Interviewer: What surface of the target does the binder cover?

Designer: The target is a DUF4286 domain-containing protein, and the site centres on one of its beta strands, with neighbouring loops and helical residues. A 64-residue minibinder pairs its second strand with that strand and lays its helix over the adjoining side chains. All structures and binding effects here are model predictions, not experimental findings.

Interviewer: The target sequence is: MILYNVTVNIDMMVEEEWINWMKATHIPNVMATGLFTDNKFYKLLHESEDGGVNYSVQYFAEDIQKIHDYQENHAPALQEEVREKFEGRFVTFRSVLELVP

The starting binder is: GLRPVIIYLRNPKTGAWVDVEVPVPSSVKKIDLDDPNATPLERFAFDIAKKYRDAGWEVRIEIR

Folding the sequences together gives this model.
């Protein structure tokens, strides 16, 4: 079990619009690749010193090859989708985690 | 304006990688992870990248 985690620091001025768009459009588009089995979307409860709000957008995959496929074949277009709407308003950290049994 | 900068961090032993994306001023030609004048958003991204670099991960910076 592999977790593809996207930590997002989003400008508080666009937070609500971004959440609604993530749920209605972006997350569905990522899931539509067929590479992930589930998604979870969490707000980090720690306050940020930088005026943004932190979120964790989690995509679960069966194996690392699904992540490689996503990164090579889908991620560029999907990341550009975010930039087209929210450029300058977010920072992302994308990481790959393996379940520790 | 602003332009995206993507910092790729690769573990040379396993080939695993992660990345950080941050907007920077369009006038910036080179990224200095140790810049004392980094903005709060840049500092968030640069601090992550520095942690991985200091742990021995390879760093590649793409300015888009």
């Amino acid at each position: 079990m592999i977790l593809y985690n996207v930590t997002v620091n989003i400008d508080m001025m666009v937070e609500e619009e971004w959440i609604n768009w993530m749920k209605a459009t972006h997350i569905p588009n990522v899931m539509a690749t067929g590479l992930f089995t589930d998604n979870k979307f969490y707000k980090l409860l720690h306050e940020s010193e930088d005026g943004g709000v932190n979120y964790s957008v989690q995509y679960f995959a069966e194996d690392i090859q699904k992540i490689h496929d996503y990164q090579e074949n889908h991620a560029p277009a999907l990341q550009e989708e975010v930039r087209e709407k929210f450029e300058g308003r977010f920072v992302t950290f994308r990481s790959v985690l393996e379940l520790v049994p | 304006g602003l332009r995206p900068v993507i910092i790729y961090l690769r573990n040379p032993k396993t080939g695993a990688w992660v990345d950080v994306e941050v907007p920077v001023p369009s006038s910036v030609k080179k990224i200095d992870l140790d810049d004392p004048n980094a903005t709060p958003l840049e500092r968030f991204a640069f601090d992550i990248a520095k942690k991985y670099r200091d742990a021995g991960w390879e760093v590649r910076i793409e300015i888009r």

Each step mutates the incumbent, the best binder so far. What does P23→F do?

Designer: Binder P23, on the second strand, rests against target G88. With phenylalanine, computed binding goes up sharply, and this becomes the incumbent. The ring reaches target R83, E87 and F90 as well as G88, probably covering surface that proline leaves exposed.

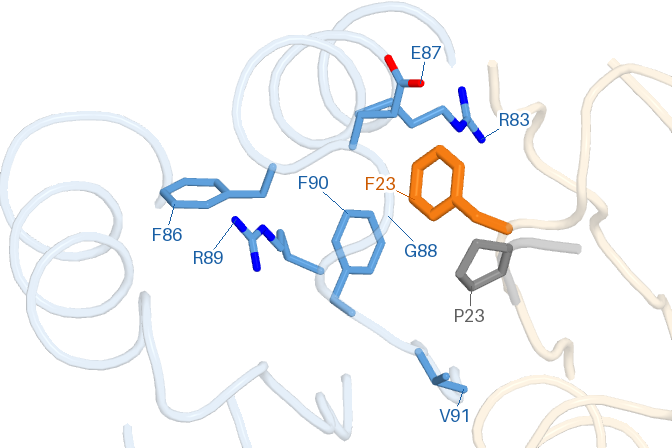
P23→F near target R83, E87, G88 and F90, with the old side chain gray, the new one orange and target residues blue. The close-ups each come from a single predicted structure, whose polar contacts are dashed; the discussion ignores those that don't recur across predictions.

Interviewer: What about E21→Y, F23→D and F44→Y together?

Designer: Binder E21 forms salt bridges with target R83 and R94, F23 holds the patch just described, and F44, on the helix, touches target N9 and V91. The variant ranks about level, so the incumbent stays. Y21 keeps a backbone hydrogen bond to target T92 and meets F90. D23 hydrogen-bonds to the backbone of target G88, and Y44 to target N54. These gains may offset the lost salt bridges and ring packing.

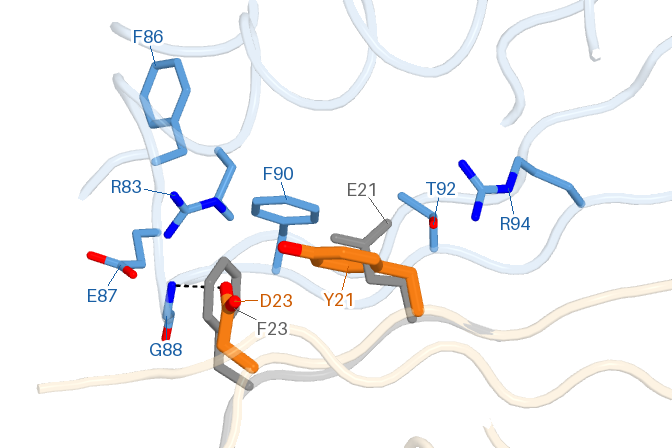
F23→D and E21→Y beside target R83, E87, G88, F90, T92 and R94.

Interviewer: And L41→K with F44→S?

Designer: Both helix residues lean on target V91, and F44 also on target N9. Predicted affinity is higher, and both mutations carry forward. K41 forms a salt bridge with target D11 and lies against R89 and V91, while S44 has no lasting contact. The new charge pair is the likelier cause, though this step doesn't isolate it.

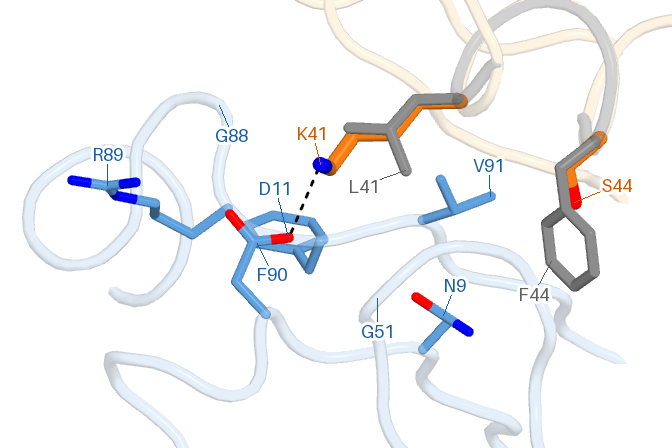
L41→K and F44→S with target N9, D11, R89 and V91.

Interviewer: How does R60→E fare?

Designer: R60, on the binder's third strand, has no stable partner on the target. Computed binding is essentially unchanged, and the mutation isn't kept. Glutamate finds no partner either, which probably explains why reversing the charge matters so little.

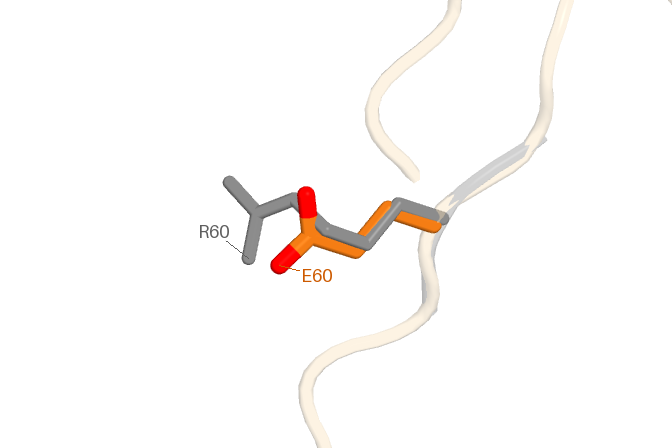
R60→E, with no target residue close enough to draw.

Interviewer: What happens with F23→Y and K41→E?

Designer: Binder F23 sits among target R83, E87, G88 and F90, and K41 pairs with target D11. This ranks far lower, with no reliable bound arrangement predicted. Glutamate plausibly repels target D11, but the tyrosine's share can't be separated.

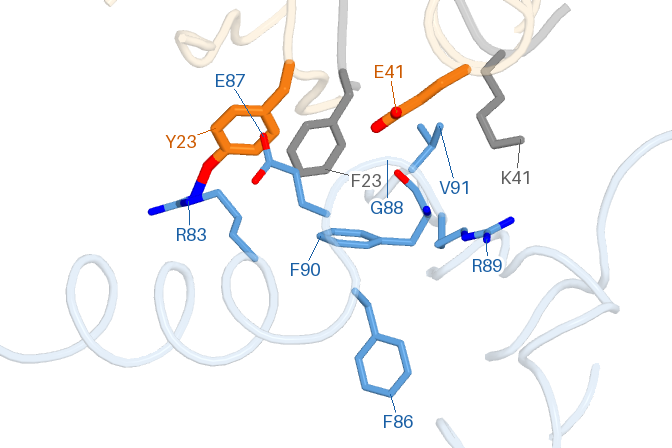
F23→Y and K41→E with target R83, E87, R89, F90 and V91.

Interviewer: What about P4→Q, I6→D and V18→E?

Designer: On the binder's first strand, P4 touches target R83 and I6 grazes it. V18, on the second, contacts target F93 and S95. Computed binding goes down steeply. Q4 still meets target R83, but E18 loses target F93 while gaining a hydrogen bond to the V96 backbone. Replacing two hydrophobic residues with charges may cost packing at the interface or within the binder.

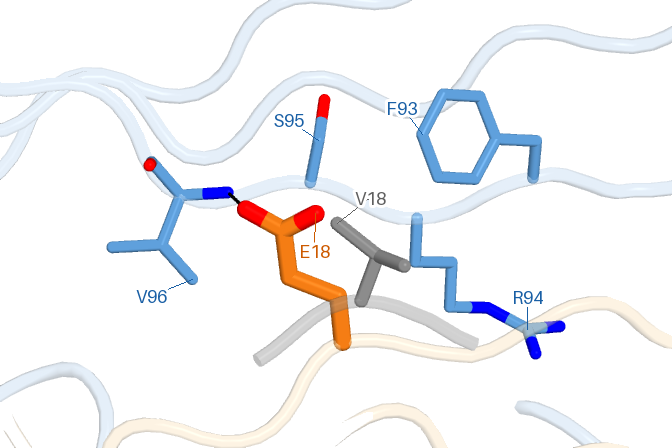
V18→E beside target F93, R94, S95 and V96.

Interviewer: And the step with N11→D, P25→D and S44→K?

Designer: None of these binder residues, on the first strand, second strand and helix respectively, consistently touches the target. The variant ranks higher and becomes the incumbent. K44 lies against target N9 and forms a salt bridge with target D50, while neither new aspartate engages. That points to the lysine, although the aspartates could contribute indirectly.

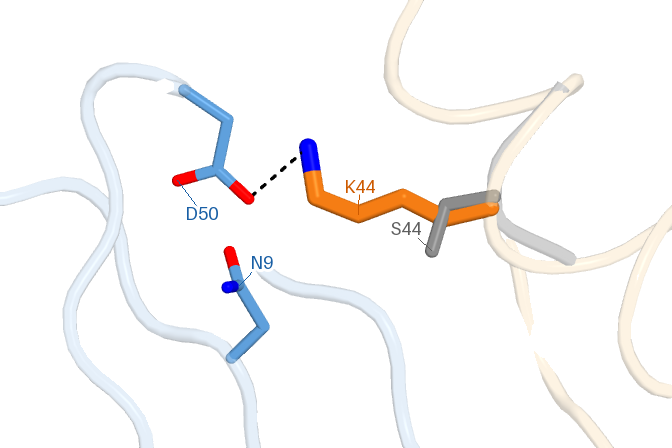
S44→K with target N9 and D50.

Interviewer: What comes of I6→M with K41→R?

Designer: Binder I6 brushes target R83, and K41 engages target D11, R89 and V91. Predicted affinity is lower, so neither is kept. M6 makes only glancing contacts, and R41 retains just target V91. The lost salt bridge suggests that side-chain geometry matters here as well as positive charge.

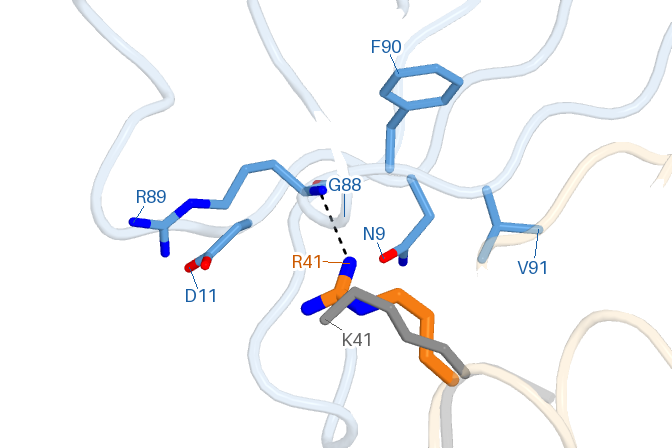
K41→R near target D11, R89 and V91.

Interviewer: How about D19→G and V20→R?

Designer: Binder D19 holds target R94 through a backbone hydrogen bond, packing and a salt bridge, and V20 touches target F93. Computed binding goes far down, and the binder's placement becomes uncertain. Glycine removes the charge and may loosen the pairing strand, while arginine puts a long charged chain at a hydrophobic contact. Either could be responsible.

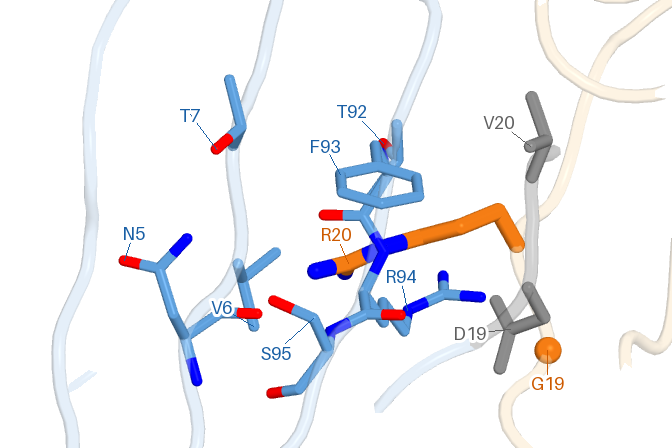
D19→G and V20→R, laid onto the earlier design's pose, near target T92, F93 and R94.

Interviewer: What does D54→N do?

Designer: Binder D54 is a helix residue with no persistent target contact. The ranking hardly moves, and the incumbent stays. Asparagine makes no contact either, so this charge seems unimportant to the interface.

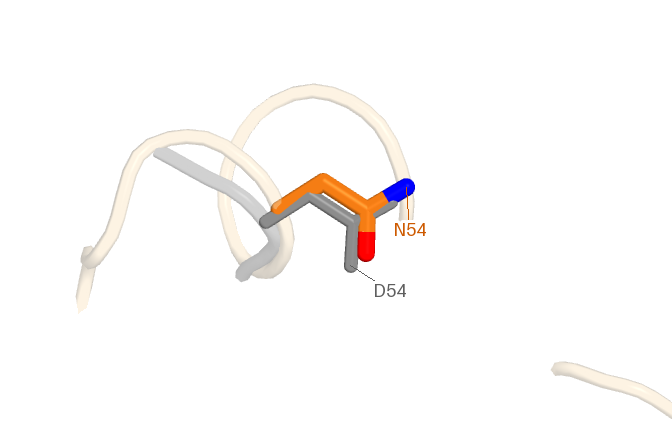
D54→N, with no target residue near enough to show.

Interviewer: And K44→Y with K51→R?

Designer: Binder K44 touches target N9 and pairs with target D50, while K51, further along the helix, has no regular partner. Predicted affinity is about the same, and neither is adopted. Y44 contacts target N9 and V91 and hydrogen-bonds to target N54, perhaps compensating for the salt bridge. R51 stays unengaged.

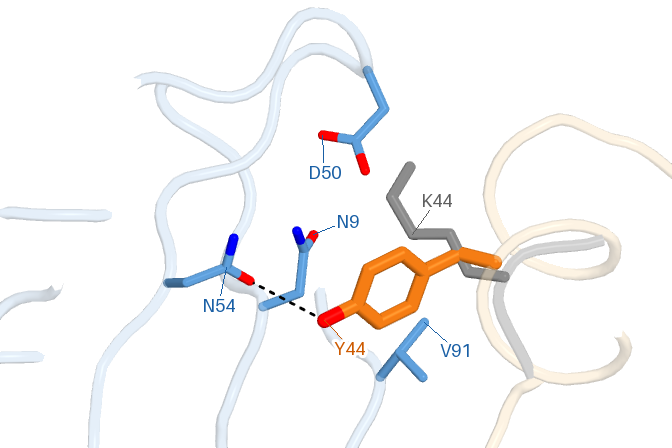
K44→Y among target N9, D50, N54 and V91.

Interviewer: What about D19→H and F23→I?

Designer: Binder D19 pairs with target R94, and F23 covers the patch around target G88. The design ranks far lower and has no dependable docking. Histidine gives up the negative charge, and isoleucine probably can't span the ring's patch, but their separate costs are unknown.

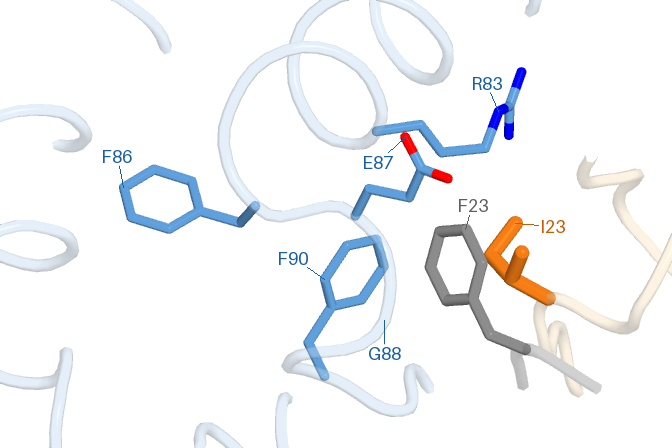
F23→I beside target R83, E87, G88 and F90.

Interviewer: How do I6→F, E21→I and F23→Y fare?

Designer: All three binder residues meet target R83, I6 only faintly. E21 also bridges to target R94, and F23 reaches target E87, G88 and F90. Predicted affinity is much lower, with no trustworthy contacts to read. Lost salt bridges may contribute, but the earlier combination containing E21→Y tolerates that loss, so crowding by the larger aromatics is also possible.

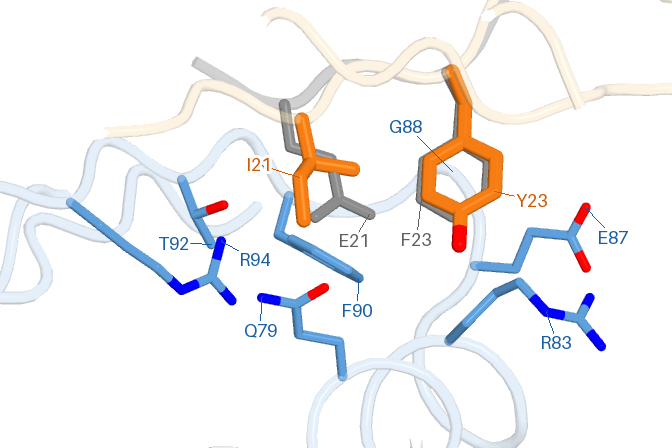
E21→I and F23→Y with target R83, E87, F90, T92 and R94.

Interviewer: What happens with P4→V and K44→N?

Designer: Binder P4 rests on target R83, and K44 contacts target N9 and D50. Computed binding holds about level, leaving the incumbent in place. V4 keeps the contact with target R83, and N44 touches target V91. Again, the salt bridge to target D50 looks replaceable.

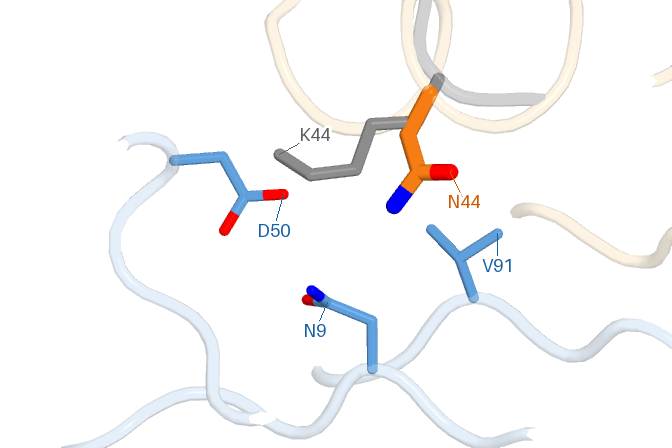
K44→N near target N9, D50 and V91.

Interviewer: And L2→R with D19→W?

Designer: L2, on the binder's first strand, touches target E87, and D19 pairs with target R94. This step ranks far lower, without a well-defined complex. Tryptophan is bulky and can't form the salt bridge. Every variant replacing D19 falls heavily, which suggests it matters, though each carries another mutation.

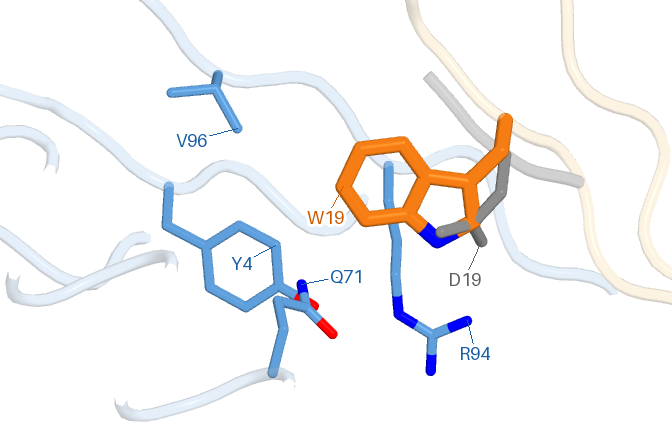
D19→W with target Y4, Q71, R94 and V96.

Interviewer: What about V18→L and A45→I?

Designer: Binder V18 contacts target F93 and S95, and A45, on the helix, just reaches target V91. Computed binding goes down a long way. L18 keeps only target S95. I45 presses on target V91, while binder K41 loses target D11, R89 and V91. Extra bulk one turn from that lysine may displace it, and the leucine may add to the cost.

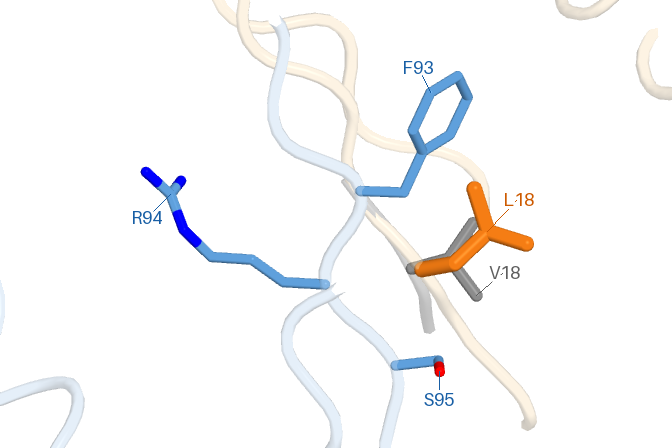
V18→L beside target F93, R94 and S95.

Interviewer: What does R60→E do on this incumbent?

Designer: Binder R60 still has no stable target contact. Predicted affinity is again about unchanged, and arginine stays. The glutamate appears too remote from the target to matter.

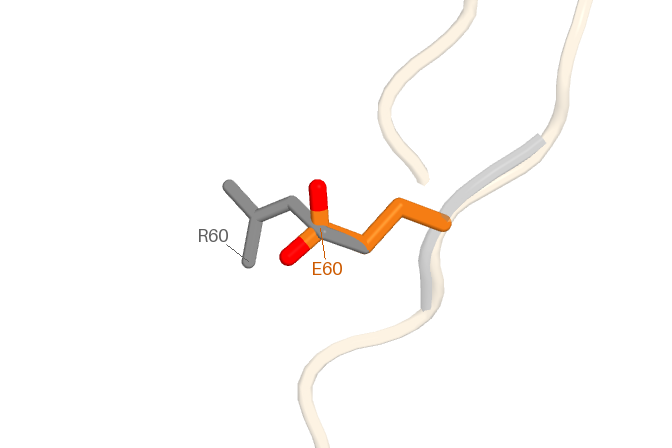
R60→E, with no target residue within drawing distance.

Interviewer: And A45→L?

Designer: The binder's alanine only skims target V91. With leucine, predicted affinity is far lower. L45 makes no lasting target contact, and binder K41 again loses target D11, R89 and V91. As a lone mutation, it suggests that bulk here is enough to disturb how the helix sits.

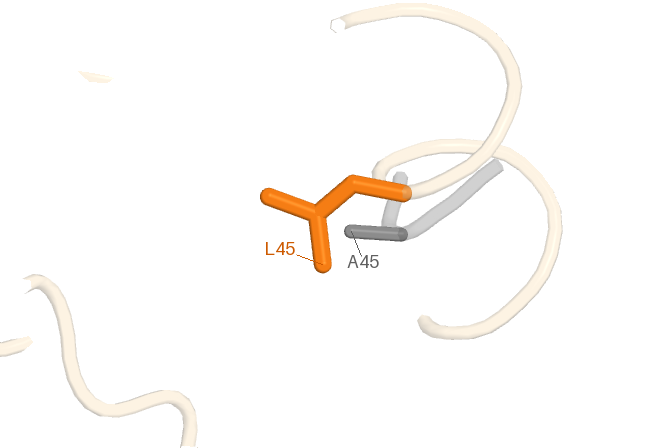
A45→L, with the old binder laid onto the new pose and no target residue close enough to draw.

Interviewer: How about A45→R?

Designer: The starting point is the same light touch on target V91. The variant ranks far lower. R45 only grazes that valine, while binder K41 loses its salt bridge to target D11, F23 loses target R83, and L2 loses target E87. The long side chain probably shifts the binder as a whole.

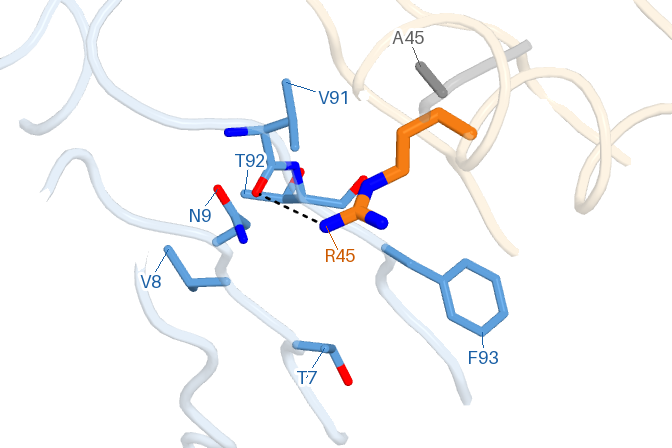
A45→R near target T7, N9, V91 and F93.

Interviewer: Which design ranks highest overall?

Designer: The one carrying N11→D, P23→F, P25→D, L41→K and F44→K, the last by way of serine. Its predicted affinity is far higher than the start's, and its interface is modelled with confidence.

Its sequence is: GLRPVIIYLRDPKTGAWVDVEVFVDSSVKKIDLDDPNATPKERKAFDIAKKYRDAGWEVRIEIR

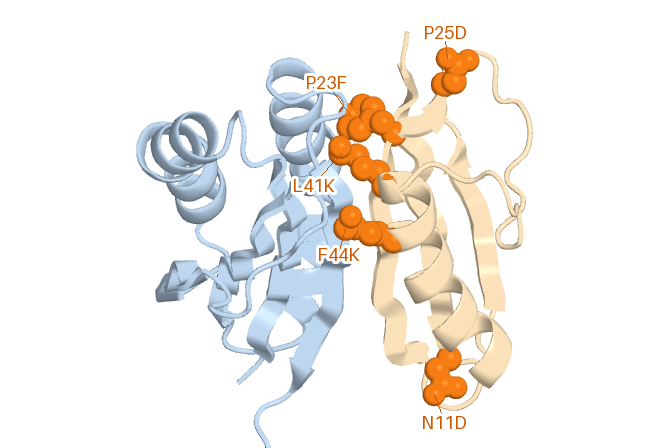
The final complex, with the target pale blue, the binder pale orange and side chains that differ from the start as orange spheres.

Interviewer: So what does this target want from a binder?

Designer: The predictions favor a strand that pairs with the backbone of target T92 and R94, with binder D19 and E21 offering negative charge to the target's arginines. They favor phenylalanine at binder position 23, the clearest single gain, although one combination replacing both it and E21 ranks level. Binder V18, V20, I48 and Y52 supply hydrophobic cover for target F93.

On the binder's helix, they favor lysine at 41, facing target D11, and a small alanine at 45. Position 44 is more permissive, with lysine, tyrosine and asparagine appearing in similarly ranked designs, and the mutations at 54 and 60 make little difference. They argue against bulk at 45 and, less directly because those mutations come in combinations, against replacing binder V18, D19 or K41.